# Swapping side chains on a minibinder for Mucorales adenine phosphoribosyltransferase

A loop tyrosine, next to a histidine and near several lysines, marked this site on adenine phosphoribosyltransferase from Mucorales. The binder was a helical design of 72 residues. Every structure here was computed, and every outcome reflects a prediction about the interface, with no affinity measured.

Target sequence: MDTSRNATGNDLDYVFGLLQRYPGFPKAGVNFFDIFPIFQEPAAVEIIMDTFYQHITDRRIDVVVGLEARGFLLGPILALKLNVPFVPVRKEGKLPGKCLRVTYEKHYGPDTFEMQEGVIPPGARVAIVDDVLSTGGTAAAASALVKQCGATVVYNLFILEGKRRKGAALLDAPVFSLFSV

Starting binder: SKIEKEYEEYVIDFFEELYYDIRDDFEDLKNKFKKIKEYSKKVFKEKGFSDDMLKEFFEYLDKFYKFIKSLN

Here is the predicted structure of the unmutated complex.
């Protein structure tokens, strides 16, 4: 087992064991995970954040970007550990002031994400954080918003990555996922 | 067949994407699923999926809707 901080295989097994699984519903081949039980256990959250931190502490991160809504549970904690700002990405219409926008296609129709203009300086090095990487569409949308600012995404961090969806292929920057399912 | 395999993969991708998206927003769930069904009629026509496939897909949607409601 390769660990990037002092997390042990036992620590990772502990965190994974908190996930609730819903395999094969509504159809064979579909897998759902519920990550909210992790947040009932501060020790699990600490393991996750320490692991993320170890992956990016030497990457000179200037800003952490998190996506609505579960990236908001992770991003501010990591930003605090790095002593850098946290900037949210939200669905359109939810942020005040002038916003940058991107529209992306989902299986059930288009969706639009926004980020406030002027909150990320040009040339900034950005880490994107969310709970799950599945199709990669939402993370790619966040990356596009960062690029509109003249900034660069240098890392993407997730708790959970779906093997079958290959969402990482949509992302130019390195991806770290705590678990691959 | 080729079209049946494409349909199977589409269904899996659809529900994995929908689950994580809808977990953030339970507001107006009934209306959201109604809109999804209407949009899916257009997608199925474009992809050449059969009427029988659409009927089966709506059964999966109904099961998923009941499941999501039960989490509340």
């Amino acid at each position: 087992m390769d660990t990037s901080r002092n997390a042990t295989g036992n620590d990772l097994d502990y965190v994974f064991g908190l996930l609730q699984r819903y395999p094969g519903f509504p159809k064979a081949g579909v897998n759902f995970f519920d990550i909210f039980p992790i947040f009932q256990e501060p020790a699990a959250v600490e393991i996750i954040m320490d692991t993320f931190y170890q992956h990016i502490t030497d990457r000179r991160i200037d800003v952490v970007v998190g996506l609505e809504a579960r990236g908001f549970l992770l991003g501010p904690i990591l930003a605090l550990k790095l002593n850098v700002p946290f900037v949210p990405v939200r669905k359109e219409g939810k942020l005040p002031g002038k916003c940058l926008r991107v529209t992306y296609e989902k299986h059930y129709g288009p969706d639009t994400f926004e980020m406030q203009e002027g909150v990320i300086p040009p040339g900034a090095r950005v880490a994107i954080v969310d709970d799950v990487l599945s199709t990669g569409g939402t993370a790619a949308a966040a990356s596009a918003l960062v690029k509109q600012c003249g900034a660069t995404v240098v890392y993407n961090l997730f708790i959970l990555e779906g093997k079958r969806r290959k969402g990482a292929a949509l992302l130019d920057a390195p991806v770290f996922s705590l678990f691959s399912v | 067949s080729k079209i049946e395999k494409e349909y199977e993969e589409y269904v899996i991708d659809f529900f994995e994407e929908l689950y994580y998206d809808i977990r953030d927003d339970f507001e107006d769930l009934k209306n959201k699923f109604k809109k999804i069904k209407e949009y899916s009629k257009k997608v199925f026509k474009e992809k050449g999926f059969s009427d029988d496939m659409l009927k089966e897909f709506f059964e999966y949607l109904d099961k998923f809707y009941k499941f999501i409601k039960s989490l509340n």

That tyrosine, target Y108, was surrounded by binder F14, E17, L18, D21, I36 and Y39. The binder's first helix supplied most contacts, while its third lay against target Y22, F25, P26 and F32. All swaps were in the binder, and each variant was compared with the working design, the best so far.

## E8Q

E8Q left the modelled interface about level. In the first helix, E8 had formed a salt bridge with target K27, and glutamine offered a hydrogen bond instead. A neutral polar partner apparently served this lysine about as well. The swap was not kept.

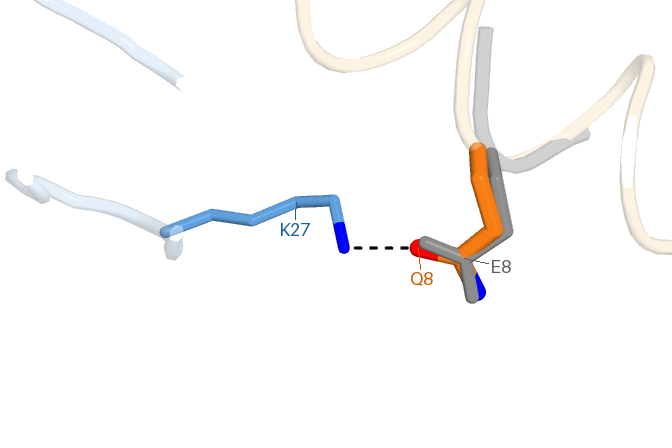
E8Q beside target K27, with the old side chain in gray, the new one in orange and target residues in blue. In every panel, a dashed line is a polar contact in that particular model; some don't hold up in repeat predictions, and the text doesn't count them.

## E9R

With E9R, the prediction hardly moved. The first-helix glutamate had only grazed target R164, and arginine found no lasting partner, which probably explained the tolerance for reversed charge. E9 stayed.

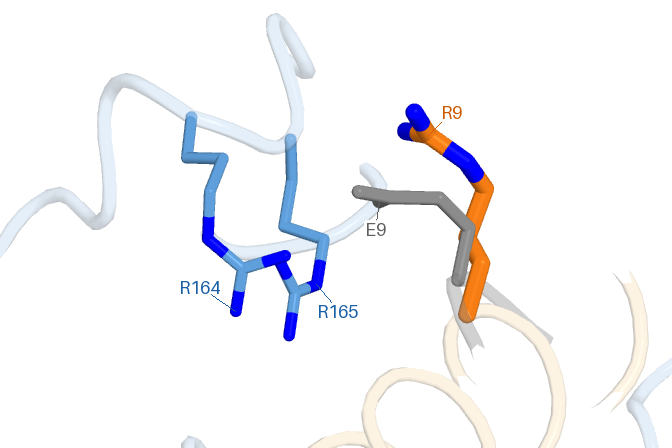
E9R near target R164 and R165.

## E17R

E17R came out behind in the prediction. From the first helix, E17 had hydrogen-bonded to target H107, T135 and, through its own backbone, Y108, while resting against K106. Arginine retained only packing on target T135 and brought positive charge near target R165. Lost hydrogen bonds and repulsion were plausible causes, and E17 remained.

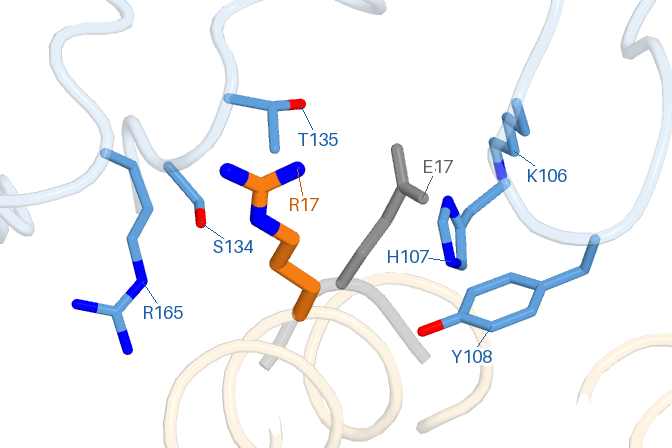
E17R among target K106, H107, Y108, S134, T135 and R165.

## F67Y/L71K

The modelled interface deteriorated with F67Y/L71K. In the third helix, F67 had lain against target Y22 and F25, but tyrosine reached only F25. L71 had brushed target Y22, whereas lysine made no persistent contact. Added polarity may have suited this aromatic patch poorly, though neither swap could be blamed alone. Both were dropped.

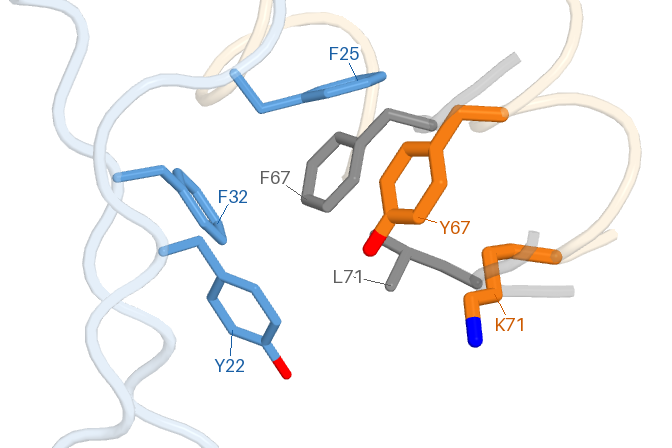
F67Y/L71K by target Y22, F25 and F32.

## E17M/F67Y

E17M/F67Y also fell behind in the prediction and was set aside. Methionine nestled against target K106, H107 and T135, but the glutamate's hydrogen bonds were gone. Binder Y67 again lacked contact with target Y22. Either loss could have mattered.

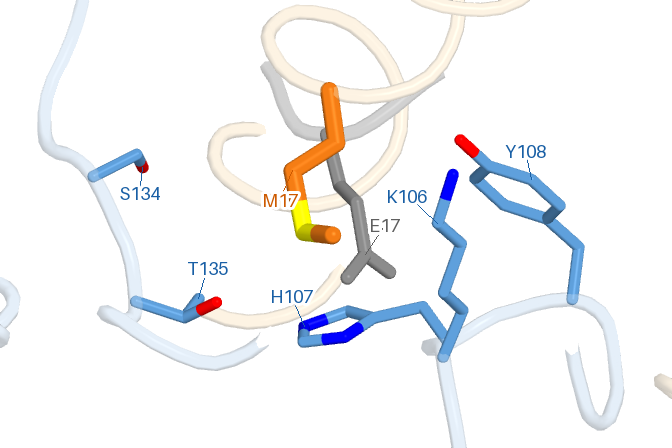
E17M among target K106, H107, Y108, S134 and T135.

## F15V/D21L

Pairing F15V with D21L made the modelled interface worse. Both sat in the first helix. Valine preserved contact with target P26 and F32 but fell short of V30. Leucine still touched target Y108, yet gave up the aspartate's hydrogen bond to it and the salt bridges to target K91 and K106. Leaving those lysines without the acid seemed costly, although the smaller valine may have contributed. Neither was kept.

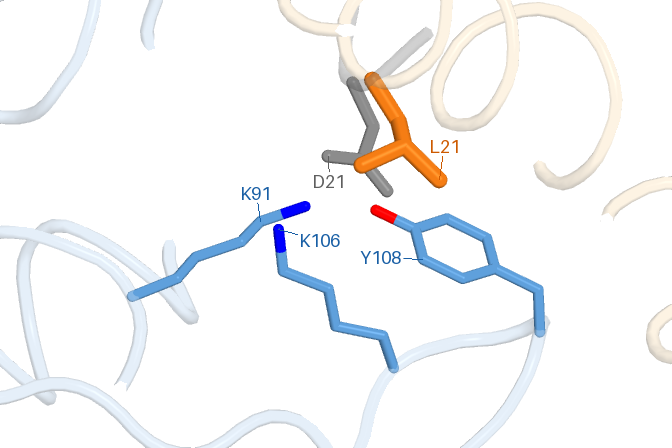
D21L next to target K91, K106 and Y108.

## Y20D/D24K

Y20D/D24K trailed the working design in the prediction. Late in the first helix, Y20 had hydrogen-bonded to the backbone of target F33 and leaned on V132. Aspartate kept only the backbone bond to target R70. In the following loop, lysine replaced the salt bridge from D24 to target R70 with packing against target E68. Both swaps removed polar contacts, and both were discarded.

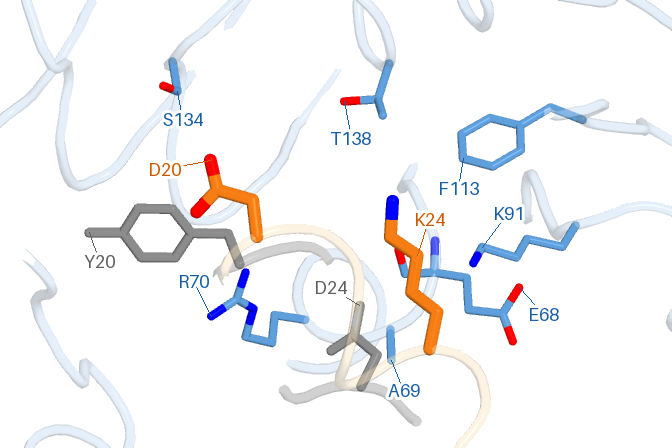
Y20D/D24K with target E68, A69, R70, K91 and neighboring residues.

## D28E

The modelled interface improved with D28E. In the second helix, D28 had held no stable target contact. Glutamate, one methylene longer, lay against target K91 and formed a salt bridge with it, despite the nearby negative charge of target D111. Binder K32 also paired with that aspartate. Extra reach probably helped, and this variant became the working design.

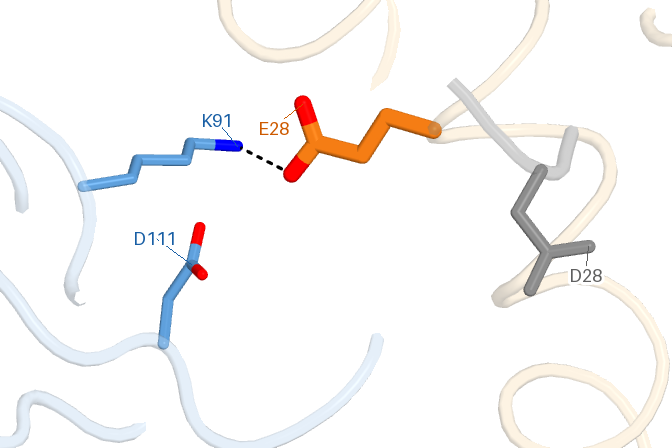
D28E near target K91 and D111, with the old binder laid onto the new pose.

## E8Q/K34P

E8Q/K34P came out ahead in the prediction, and both swaps were carried forward. Binder Q8 again traded the salt bridge with target K27 for a hydrogen bond. Position 34, in the second helix, had no regular target contact as lysine or proline, so the contacts did not explain the gain. The earlier tie for E8Q hinted at a role for proline, but K34P was never tried alone.

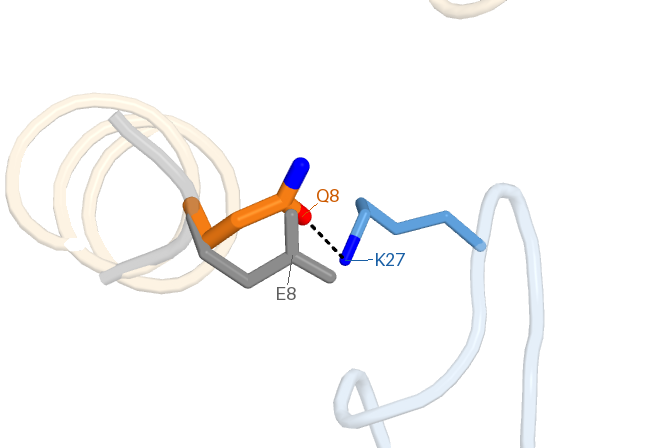
E8Q beside target K27.

## I12F

I12F made little difference to the modelled interface. In the first helix, isoleucine had touched target G29 and V30, while phenylalanine touched V30 and R164. The larger ring seemed to exchange one contact for another, and I12 was retained.

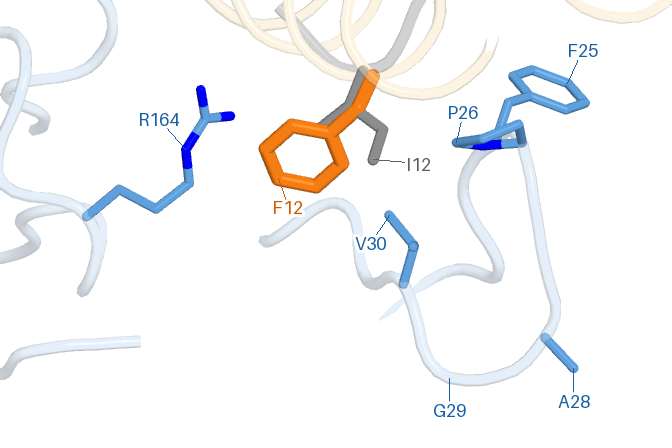
I12F near target G29, V30, R164 and surrounding loop residues.

## Y10W/D24S

With Y10W/D24S, the modelled interface deteriorated sharply. Tryptophan in the first helix rested on target H107, as tyrosine had. Serine lost the aspartate's packing and salt bridge with target R70, and binder R23 now sat near that arginine. Uncompensated positive charge was a plausible cause, though the bulkier tryptophan could not be excluded. The pair was dropped.

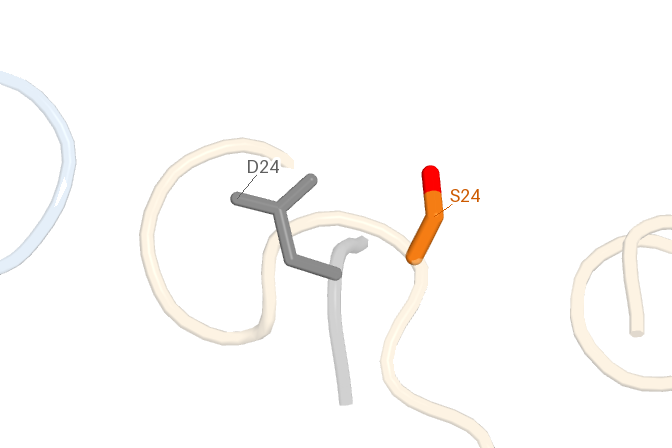
D24S, with the old binder laid onto the new pose and no target residue close enough to draw.

## F15Y/E16R

The prediction placed F15Y/E16R behind the working design. Tyrosine maintained the packing on target P26 and F32. Next door, arginine gave up the salt bridge from E16 to target R164 and hydrogen-bonded to the backbone of target G29 and V30. Those bonds may not have repaid the lost charge pair, or the added hydroxyl may have fitted poorly. Neither swap stayed.

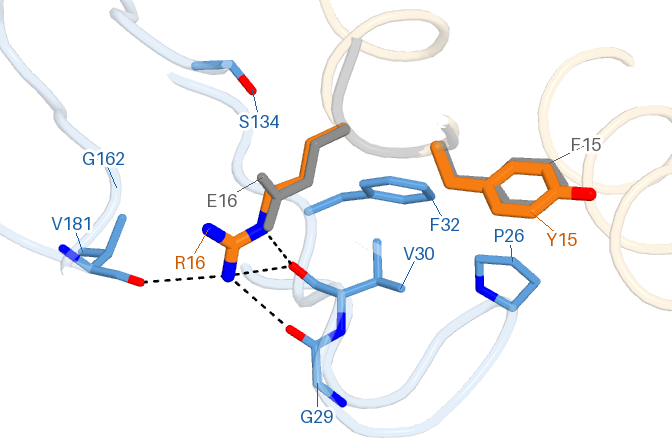
F15Y/E16R with target P26, G29, V30, F32 and nearby residues.

## F14L

F14L worsened the modelled interface and was not kept. Leucine in the first helix still touched target H107 and Y108, but binder Y39 lost contact with that histidine, and binder E17 lost its backbone hydrogen bond to that tyrosine. The flat phenylalanine ring may have supported the loop in a way that branched leucine could not.

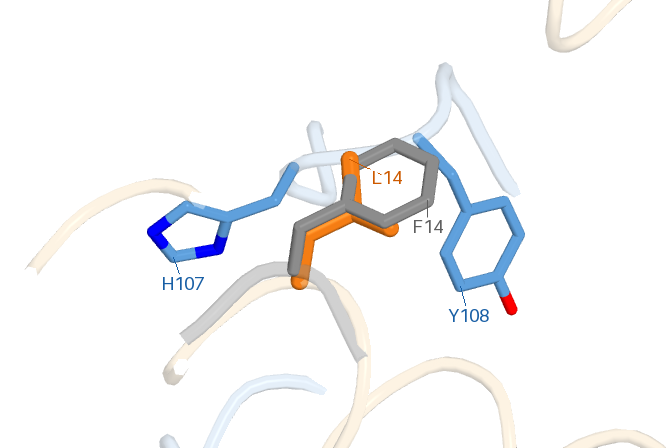
F14L against target H107 and Y108.

## E17D/L18F

E17D/L18F finished far behind in the prediction. Aspartate hydrogen-bonded to target H107 and S134 and paired with R165, but lost the glutamate's links to target K106, Y108 and T135. Phenylalanine met target Y108, as leucine had. Keeping the charge at binder position 17 did not preserve its network, perhaps because length mattered too, or because the new ring crowded the loop. Both swaps were rejected.

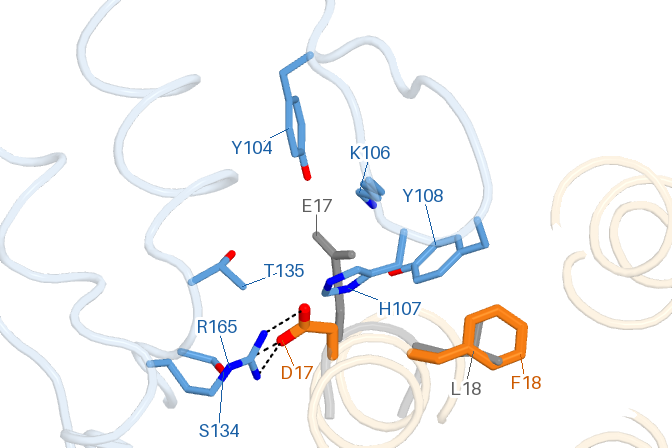
E17D/L18F by target K106, H107, Y108, S134, T135 and R165.

## Y20D

On its own, Y20D caused a large deterioration in the modelled interface. Aspartate gained a salt bridge to target R70 and still touched V132, but lost the hydrogen bond to the backbone of target F33 and sat close to target D131. Binder R23 also lost its salt bridge with target D34. That backbone bond disappeared in both D20 variants, suggesting that tyrosine's reach and hydroxyl mattered. Y20 stayed.

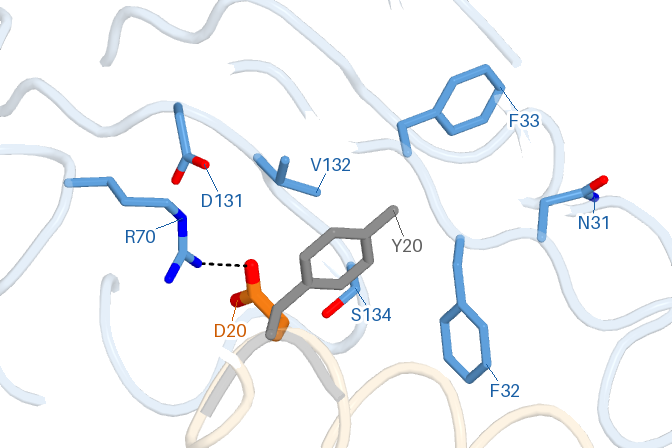
Y20D among target F33, R70, D131, V132 and their neighbors.

## E28D/F67Y

E28D/F67Y came out well behind in the prediction and was discarded. This time, binder D28 did form a salt bridge with target K91, so reach alone could not explain the earlier preference for glutamate. Binder Y67 kept target F25 but lost Y22 and F32, and binder Y19 lost its contacts with target F33. Every F67Y variant had fared worse, but always with another swap, so its own cost remained uncertain.

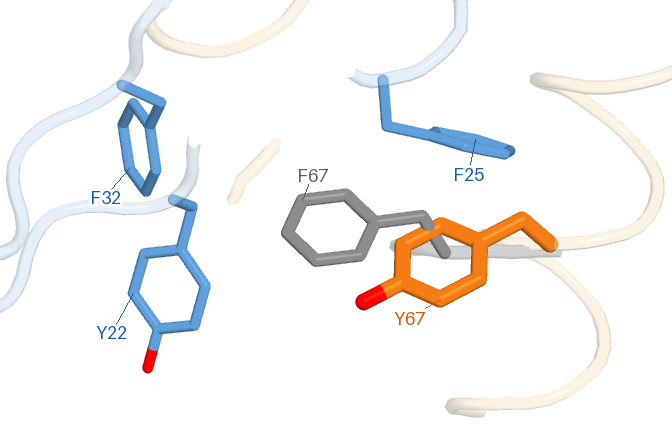
F67Y by target Y22, F25 and F32.

## What the predictions favored

The best design carried E8Q/D28E/K34P. It came out far ahead of the start in the prediction, with a confidently modelled interface.

Final binder: SKIEKEYQEYVIDFFEELYYDIRDDFEELKNKFPKIKEYSKKVFKEKGFSDDMLKEFFEYLDKFYKFIKSLN

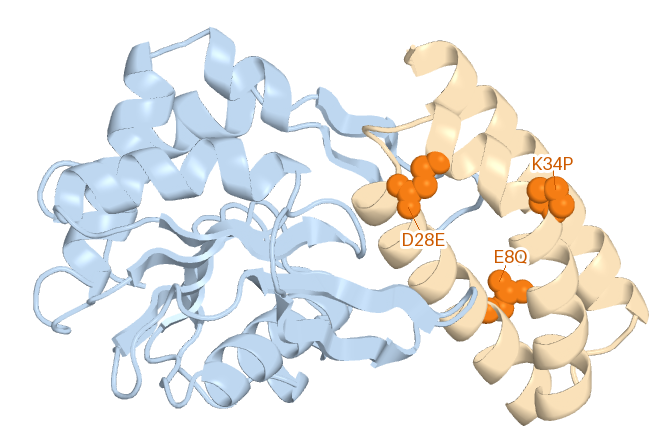
The whole final complex, with the target in pale blue, the binder in pale orange and side chains that differ from the start as orange spheres.

Single swaps gave the clearest guidance. At the target loop bearing H107 and Y108, the predictions favored an aromatic ring at binder position 14 over leucine, and a hydrogen-bonding glutamate at 17 over arginine. They favored tyrosine at 20, reaching the backbone of target F33, and glutamate at 28, facing target K91.

Paired swaps gave more tentative support for binder acids opposite the target's positive charges: E16 for target R164, D21 for target K91 and K106, and D24 for target R70. They also leaned toward phenylalanine at binder positions 15 and 67, against the hydrophobic patch around target F25, P26 and F32. Binder positions 8, 9 and 12 tolerated the alternatives tried, and P34 was retained without a structural explanation.

Overall, the predictions favored well-placed acids and closely packed aromatic rings. They argued against neutralizing or reversing those acids, shortening the side chains at binder positions 14, 17, 20 and 28, and, less certainly, adding hydroxyls against the hydrophobic patch.